Target, ribonuclease VapC from bacteria: MFDTDVLIWALRGNQRSAKTIDGAESLEVSIINYMELLQGGRNKNERHMIRAFLGDLGFNILPLSENIGHRAGIYMEQYSLKAELGIADALIAATAVERGLLLCTGNAKHYRNIEGVSLQVFRP

Starting antibody Fv, with its heavy chain (HC) and light chain (LC) each numbered sequentially: VH: QVQLQESGPGLVKPSETLSLTCTVSGGISRYGTYTWIRQPPGKGLEWIGYIFLGVTTTYNPSLKSRVTISVDTSKSQFSLKLSSVTAADTAVYYCATIGFNFETFLTGIDVWGHGTTVTVSS VL: DIQMTQSPSSVSASVGDRVTITCRASQGISSSLAWYQQKPGKAPKLLIYAADNLESGVPSRFSGSGSGTDFTLTISSLQPEDFATYYCQQYYDTPFTFGQGTKVEIK

The two are predicted to dock like this:
Amino acid sequence: MFDTDVLIWALRGNQRSAKTIDGAESLEVSIINYMELLQGGRNKNERHMIRAFLGDLGFNILPLSENIGHRAGIYMEQYSLKAELGIADALIAATAVERGLLLCTGNAKHYRNIEGVSLQVFRP
Amino acid sequence: QVQLQESGPGLVKPSETLSLTCTVSGGISRYGTYTWIRQPPGKGLEWIGYIFLGVTTTYNPSLKSRVTISVDTSKSQFSLKLSSVTAADTAVYYCATIGFNFETFLTGIDVWGHGTTVTVSS
Amino acid sequence: DIQMTQSPSSVSASVGDRVTITCRASQGISSSLAWYQQKPGKAPKLLIYAADNLESGVPSRFSGSGSGTDFTLTISSLQPEDFATYYCQQYYDTPFTFGQGTKVEIK
């Protein structure tokens, strides 16, 4: 499962992110990552490019579930004060854990203390 | 650090196909966005189109039926073909990249080639 | 298509002058506007993107402002190397379109 920052690095032409995405057996993002990309896209052309990027490469956009919501809530109770964990990161982490997926991210600091998260640390 | 260089014939006969190649130093990312722009003598700039993901193309509707943009990642090149040219297609042709960042997404046309003059003449 | 109209078409100015160029879009383009500088015989150079973001390596005397339909490029203190033609360009929607250009000349 890919965090938003890895996808942005690929769109910037970063070779390491390109190799990481091309080498993956399956391509997953959380619905939260998708929403972050749409929120960053500020015009019709950028939204078209974001949809083409995810669609043409065959990314699976993983929805939220009741279990993901409950787990993200627990993560906020445990980590929001000490680790400054945001709502988006909690939901992304909970999605990765509930789906049994490795989370590929350049923001390992955000996730390394969260119990049950398996990280693939991305360096651009 | 990335540099772009156009190449191709400077003279093309009417009704023939204009064919240009852009070589990208440092290589082409298949996730990058590559574009062509032209400038007729003494006139402003006209966007021709871009290619994204190596295959996803968008063209200016004024040129759409005549334009093909393609990428060859193994040669670090992208290309322009413009069919059925007329004197109106005489211009300086630029290849370029469209930038992308975390805060603003697209950054406009950030790296430009040097330009190549193409004259359409009988 | 989104039409971009620049004003003025030319400016005669002296070194040290403040120069203001405006660009108007035929419809709202949010902040999806770039400014380019072009010197004779040279390729355009990106100065500003997203209306007010200065491209790396561009001097701080250049600034941009605006959103929606009305945009401004300002050169706070004109230098000898700033005599050029300036273009605005929208990238809100395809086709991408440029203004007709503004030529900044020595008075």

All structures and changes in binding described here were predicted by computation, and none was measured.

## Round 1: HC Y31H and F52W

With HC Y31H and F52W together, the modelled interface deteriorated. HC Y31 had nestled among target A10, A18, I21, D22, F53 and L57 and hydrogen-bonded to D22, whereas the smaller histidine lay only against target G13. HC W52 kept the phenylalanine's contacts with target L11, M49 and F53. Losing the tyrosine was the likelier cause, although the swaps were not separated. Neither was kept.

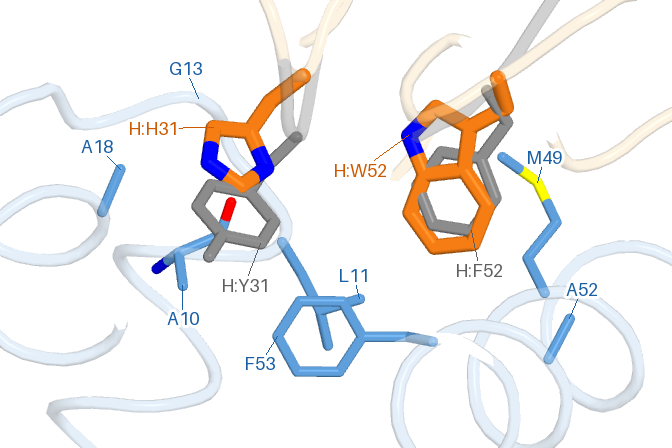
HC Y31H and F52W near target A10, L11, A18, M49 and F53, with old side chains gray, new ones orange and target residues blue. Throughout, dashed lines are the polar contacts of just the one model drawn; the text follows the consensus of the predictions, so the two can differ.

## Round 2: HC F100D

HC F100D, in CDR-H3, left the modelled interface about the same. The phenylalanine had rested on target I8, L11 and R12, with a backbone hydrogen bond to R12, which the aspartate merely grazed. HC F102 picked up a backbone bond to R12 and HC F105 reached target L11 and M49, perhaps compensating. The parent sequence stayed as it was.

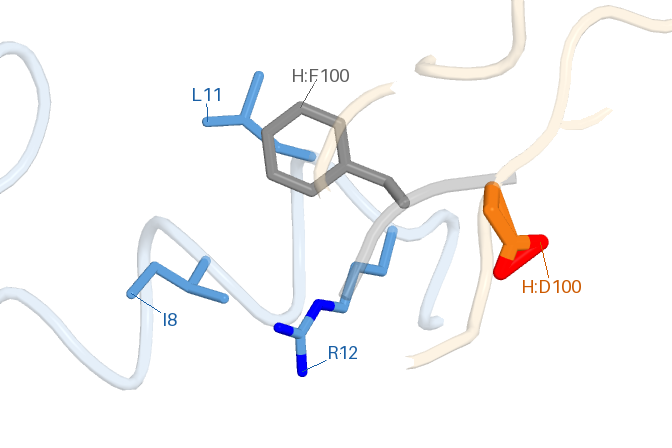
HC F100D with target I8, L11 and R12.

## Round 3: HC G26S

The modelled interface was essentially unchanged by HC G26S. Glycine and serine alike only brushed target Q15, so this edge of CDR-H1 seemed to offer a small hydroxyl little to do. Glycine was retained.

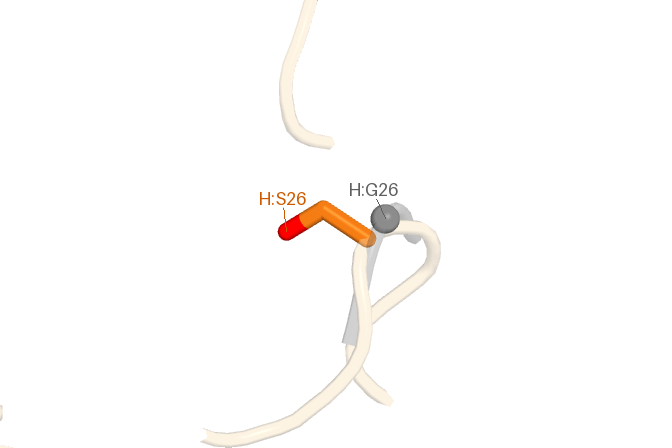
HC G26S, with no target residue near enough to be drawn.

## Round 4: HC E103D

HC E103D made no appreciable difference to the modelled interface. The glutamate's backbone hydrogen bond to target R42 faded to a glancing contact, while HC F105 gained contact with target L11. The bond appeared dispensable, but the swap was not adopted.

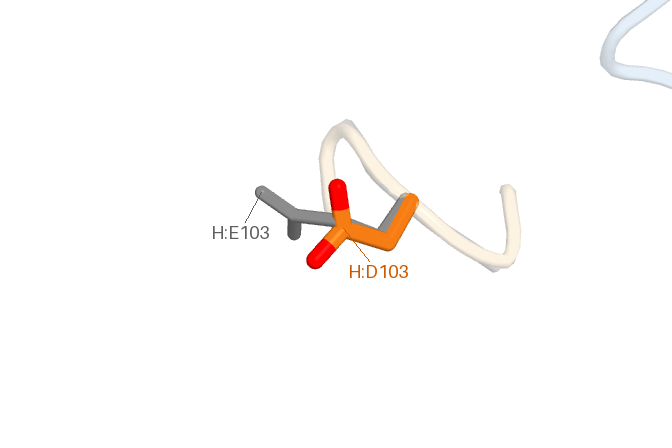
HC E103D, shown without target residues because none lies close enough.

## Round 5: HC F102P

After HC F102P, the modelled interface held steady. The phenylalanine had spread across target D5, I8, W9 and R12, while proline met only R12, and HC F100 lost its backbone bond to that residue. The contacts did not explain why these losses were tolerated. The parent sequence kept F102.

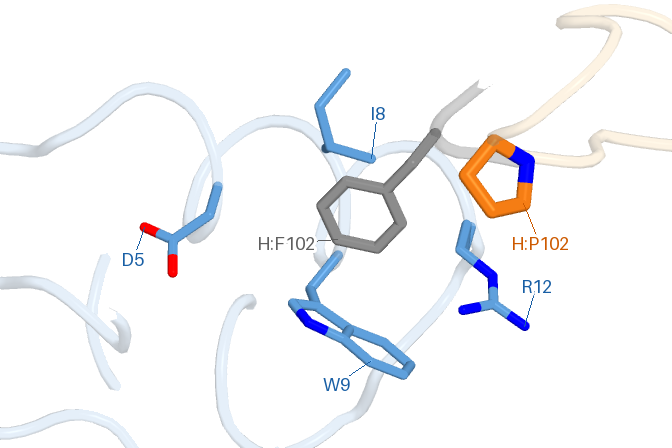
HC F102P beside target D5, I8, W9 and R12.

## Round 6: HC T56K and N101T

The pairing of HC T56K and N101T improved the modelled interface. In CDR-H2, the threonine had hydrogen-bonded to target D56. The longer, positively charged lysine formed a salt bridge with it and also lay against target A52. HC 101 only skimmed target I8 and R12 before and after, though neighbouring HC F102 shifted from target D5 and I8 toward T4 and E36.

The salt bridge was a plausible source of the gain, but this round could not divide the credit. Both swaps entered the parent sequence.

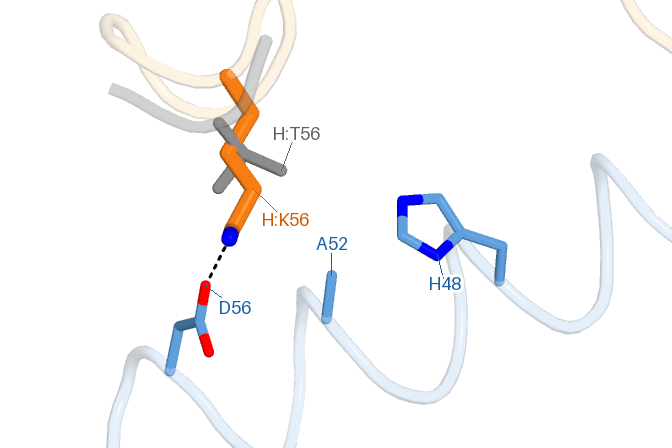
HC T56K with target H48, A52 and D56.

## Round 7: HC L53Y

The modelled interface deteriorated with HC L53Y. Tyrosine preserved the leucine's contacts with target A52 and F53 and added a hydrogen bond to target D56, but HC K56 lost its salt bridge to that same aspartate. The bulkier residue may have competed with the lysine, trading a charge pair for a less useful bond. Leucine stayed.

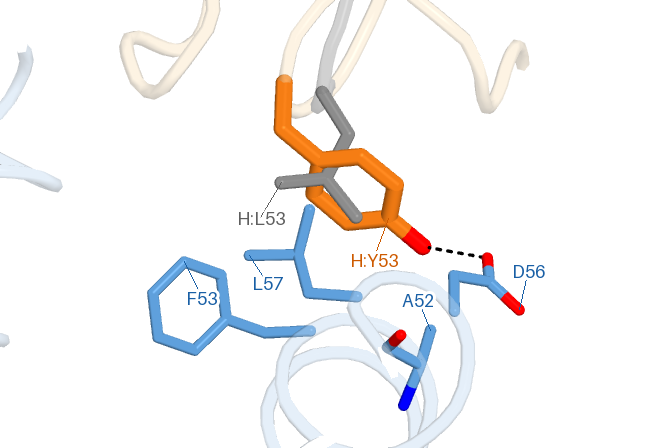
HC L53Y among target A52, F53, D56 and L57.

## Round 8: HC K56T

HC K56T restored the original threonine, and the modelled interface deteriorated. A hydrogen bond to target D56 replaced the salt bridge and the contact with target A52, while HC F102 left target T4 and E36. Because HC T101 remained in place, this comparison showed that the lysine itself contributed, probably through its charge and reach. K56 was retained.

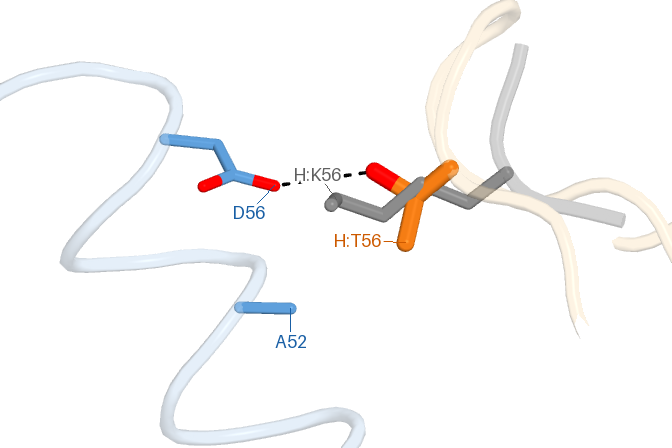
HC K56T next to target A52 and D56.

## Round 9: HC Y31R

HC Y31R caused the modelled interface to deteriorate sharply. Arginine made only faint contact with target A10 and A18, abandoning the tyrosine's largely hydrophobic site and its hydrogen bond to target D22. Nearby CDR-H1 contacts went too: HC I28 lost its backbone bond to target Q15, HC S29 left target G13, and HC R30 lost its salt bridge to D22. The tyrosine apparently anchored this whole stretch, and it stayed in the parent sequence.

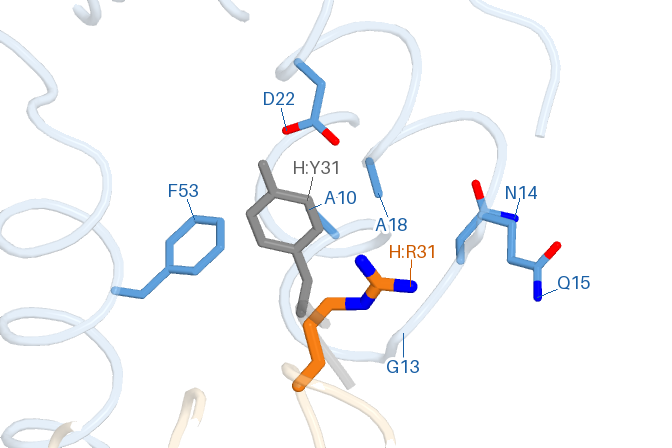
HC Y31R with target residues including A10, G13, Q15, A18, D22 and F53.

## Round 10: HC R30F

When HC R30F was introduced, the modelled interface deteriorated. The arginine's salt bridge to target D22 gave way to a nonpolar contact with target L57, and HC F102 moved from target T4 and E36 to D5 and I8. The new ring contact probably could not repay the lost charge pair. The swap was dropped.

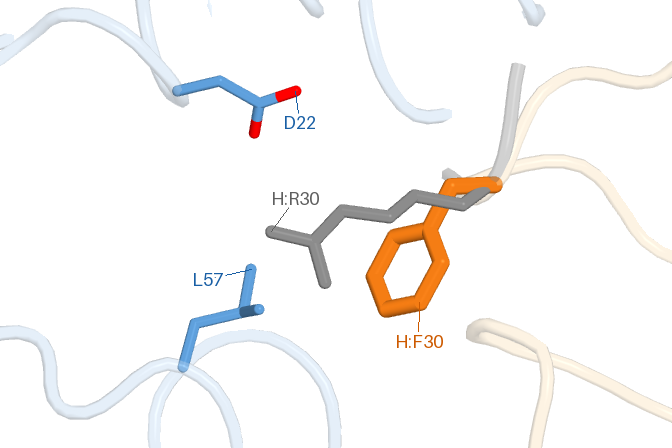
HC R30F near target D22 and L57.

## Round 11: HC I28V

The modelled interface improved with HC I28V. Both residues made the same backbone hydrogen bond to target Q15, so the contacts offered no explanation. The smaller side chain might have let CDR-H1 settle more comfortably, but that was conjecture. V28 joined the parent sequence.

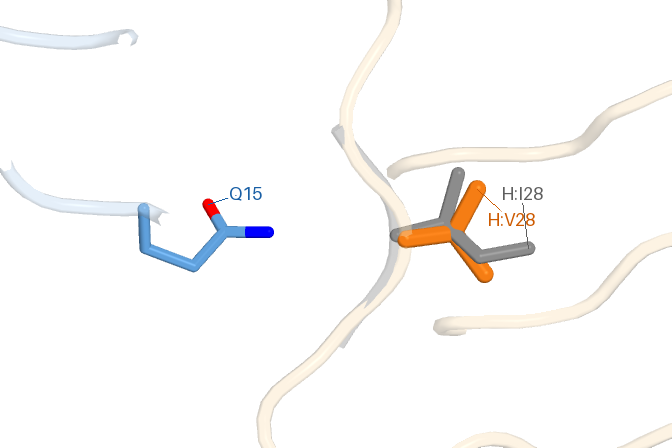
HC I28V alongside target Q15.

## Round 12: HC F102P

HC F102P was tried again, now on the updated parent sequence, and the modelled interface deteriorated severely. Here the phenylalanine had lain against target T4 and E36, while proline touched I8 instead.

The same swap had been neutral in round 5, before HC V28, K56 and T101 were present. The ring may have mattered more in its new position, or proline's rigid backbone may have suited the altered loop less well. F102 was kept.

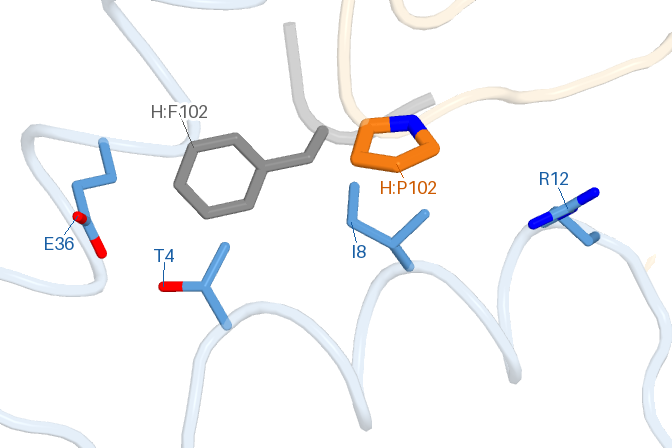
HC F102P with target T4, I8, R12 and E36.

## Round 13: HC Y31R and G32R

Combining HC Y31R with G32R made the modelled interface deteriorate markedly. This time HC R31 touched target A18 and formed a salt bridge with target D22, but the tyrosine's other contacts vanished, as did HC R30's bridge to D22. HC R32 only grazed target R12 and G13, having replaced a glycine that itself made little contact.

Since Y31R alone had already been very damaging, the effect of G32R could not be judged. Pairing with D22 did not seem to substitute for filling the hydrophobic site. Both swaps were discarded.

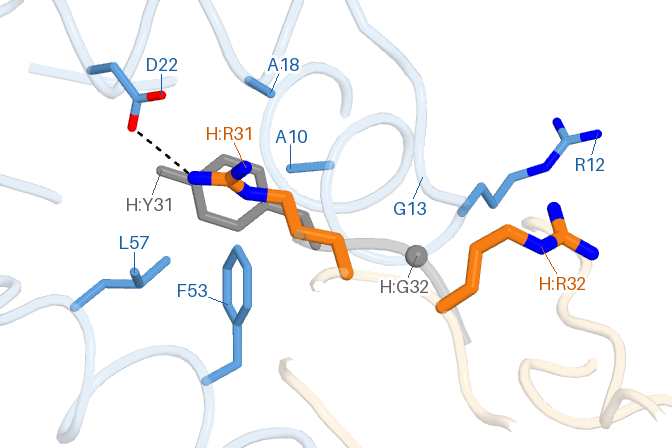
HC Y31R and G32R amid target A10, R12, G13, A18, D22, F53 and L57.

## Round 14: HC T33S and T101I

HC T33S with T101I neither improved nor worsened the modelled interface noticeably. HC 33 remained in marginal contact with target L11 and M49, as did HC 101 with target I8 and R12. Neither position seemed engaged enough for these changes in size and polarity to register. The parent sequence was unchanged.

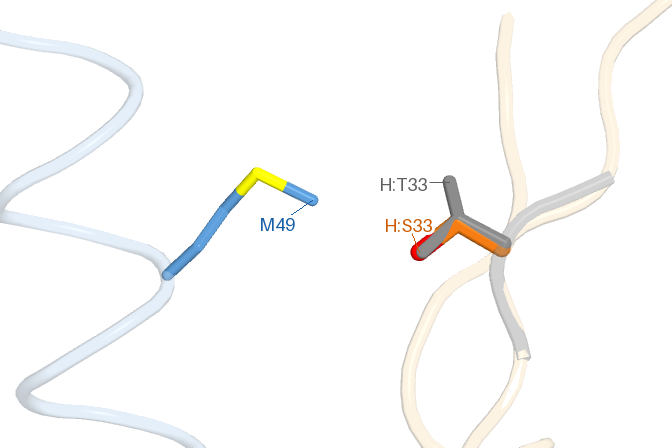
HC T33S near target M49.

## Round 15: HC Y50N

The modelled interface stayed roughly level after HC Y50N. The tyrosine's hydrogen bond to target N45 disappeared, and the shorter asparagine found no lasting contact. That bond apparently contributed little, perhaps because water could satisfy the same polar groups. Y50 remained.

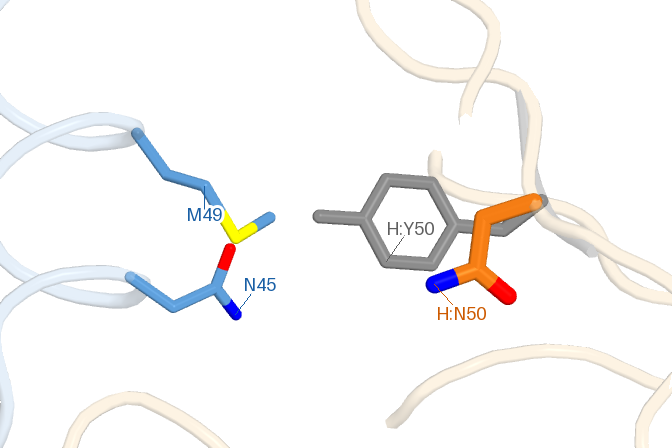
HC Y50N with target N45 and M49.

## Round 16: LC T94L

LC T94L, in CDR-L3, improved the modelled interface. Threonine had scarcely reached target N45, whereas the longer leucine settled against it. Even a polar residue offers surface for close contact, and the better fit probably accounted for the gain. L94 was carried into the parent sequence.

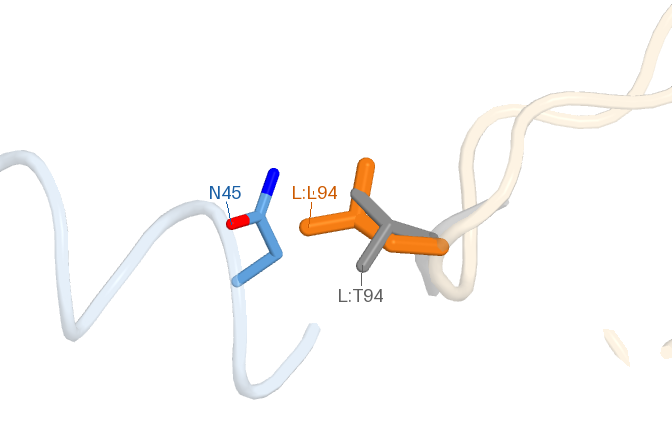
LC T94L beside target N45.

## Round 17: HC F100M and LC L94R

With HC F100M and LC L94R, the modelled interface deteriorated steeply. Methionine kept the contact with target L11 and the backbone bond to R12, but lost the ring's packing against target R12 and M49. LC R94 still touched target N45 and added a hydrogen bond to target H48, while HC K56 lost contact with target A52.

The earlier tolerance of HC F100D cast some suspicion on the arginine, whose charge may have been costly to bury. However, the parent sequence had changed since then, and neither swap was tested alone. Both were rejected.

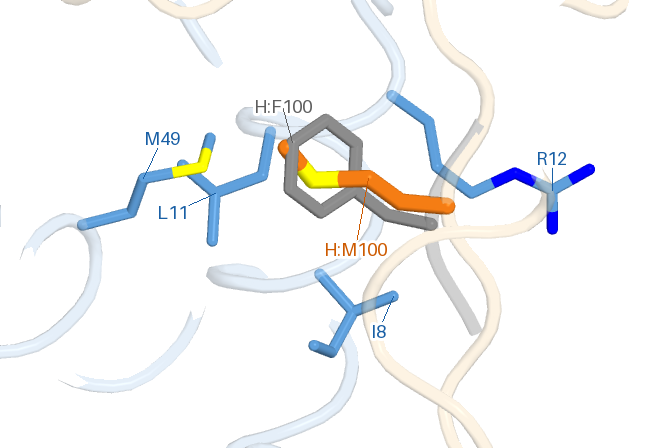
HC F100M with target I8, L11, R12 and M49.

## The resulting design

The best design came from round 16 and carried HC I28V, T56K and N101T with LC T94L. Its interface was modelled with confidence, and its predicted binding was far better than that of the starting antibody.

Final sequence: VH: QVQLQESGPGLVKPSETLSLTCTVSGGVSRYGTYTWIRQPPGKGLEWIGYIFLGVKTTYNPSLKSRVTISVDTSKSQFSLKLSSVTAADTAVYYCATIGFTFETFLTGIDVWGHGTTVTVSS VL: DIQMTQSPSSVSASVGDRVTITCRASQGISSSLAWYQQKPGKAPKLLIYAADNLESGVPSRFSGSGSGTDFTLTISSLQPEDFATYYCQQYYDLPFTFGQGTKVEIK

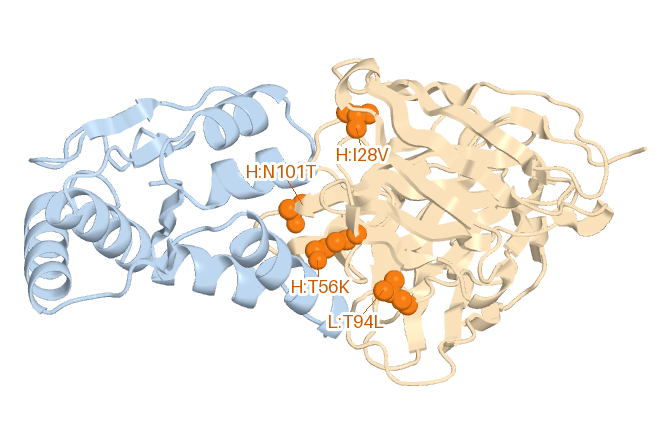
The whole final complex, with the target pale blue, the binder pale orange and side chains that differ from the start as orange spheres.

## What the predictions favor against VapC

The predictions favor tyrosine at HC 31, filling the site formed by target A10, A18, I21, F53 and L57 while hydrogen-bonding to D22. They also favor long, positive side chains opposite the target's aspartates: arginine at HC 30 for D22 and lysine at HC 56 for D56. Leucine suits HC 53, beside target A52 and F53, and LC 94, against target N45. Valine is preferred to isoleucine at HC 28, for reasons that remain unclear.

Hydrophobic HC F52, F100, F105 and L106 cover the patch around target L11 and M49, although F100 proved replaceable in the starting design and F105 and L106 were never varied. Phenylalanine is favored at HC 102 once it lies against target T4 and E36. HC 26, 33, 50, 101 and 103 tolerated the particular swaps described.

The predictions argue against arginine at HC 31, against trading the HC 30 salt bridge for a nonpolar contact, and against a bulky HC 53 that competes for target D56. A new hydrogen bond is no assurance of improvement, and a swap tolerated in one parent sequence can be costly in another.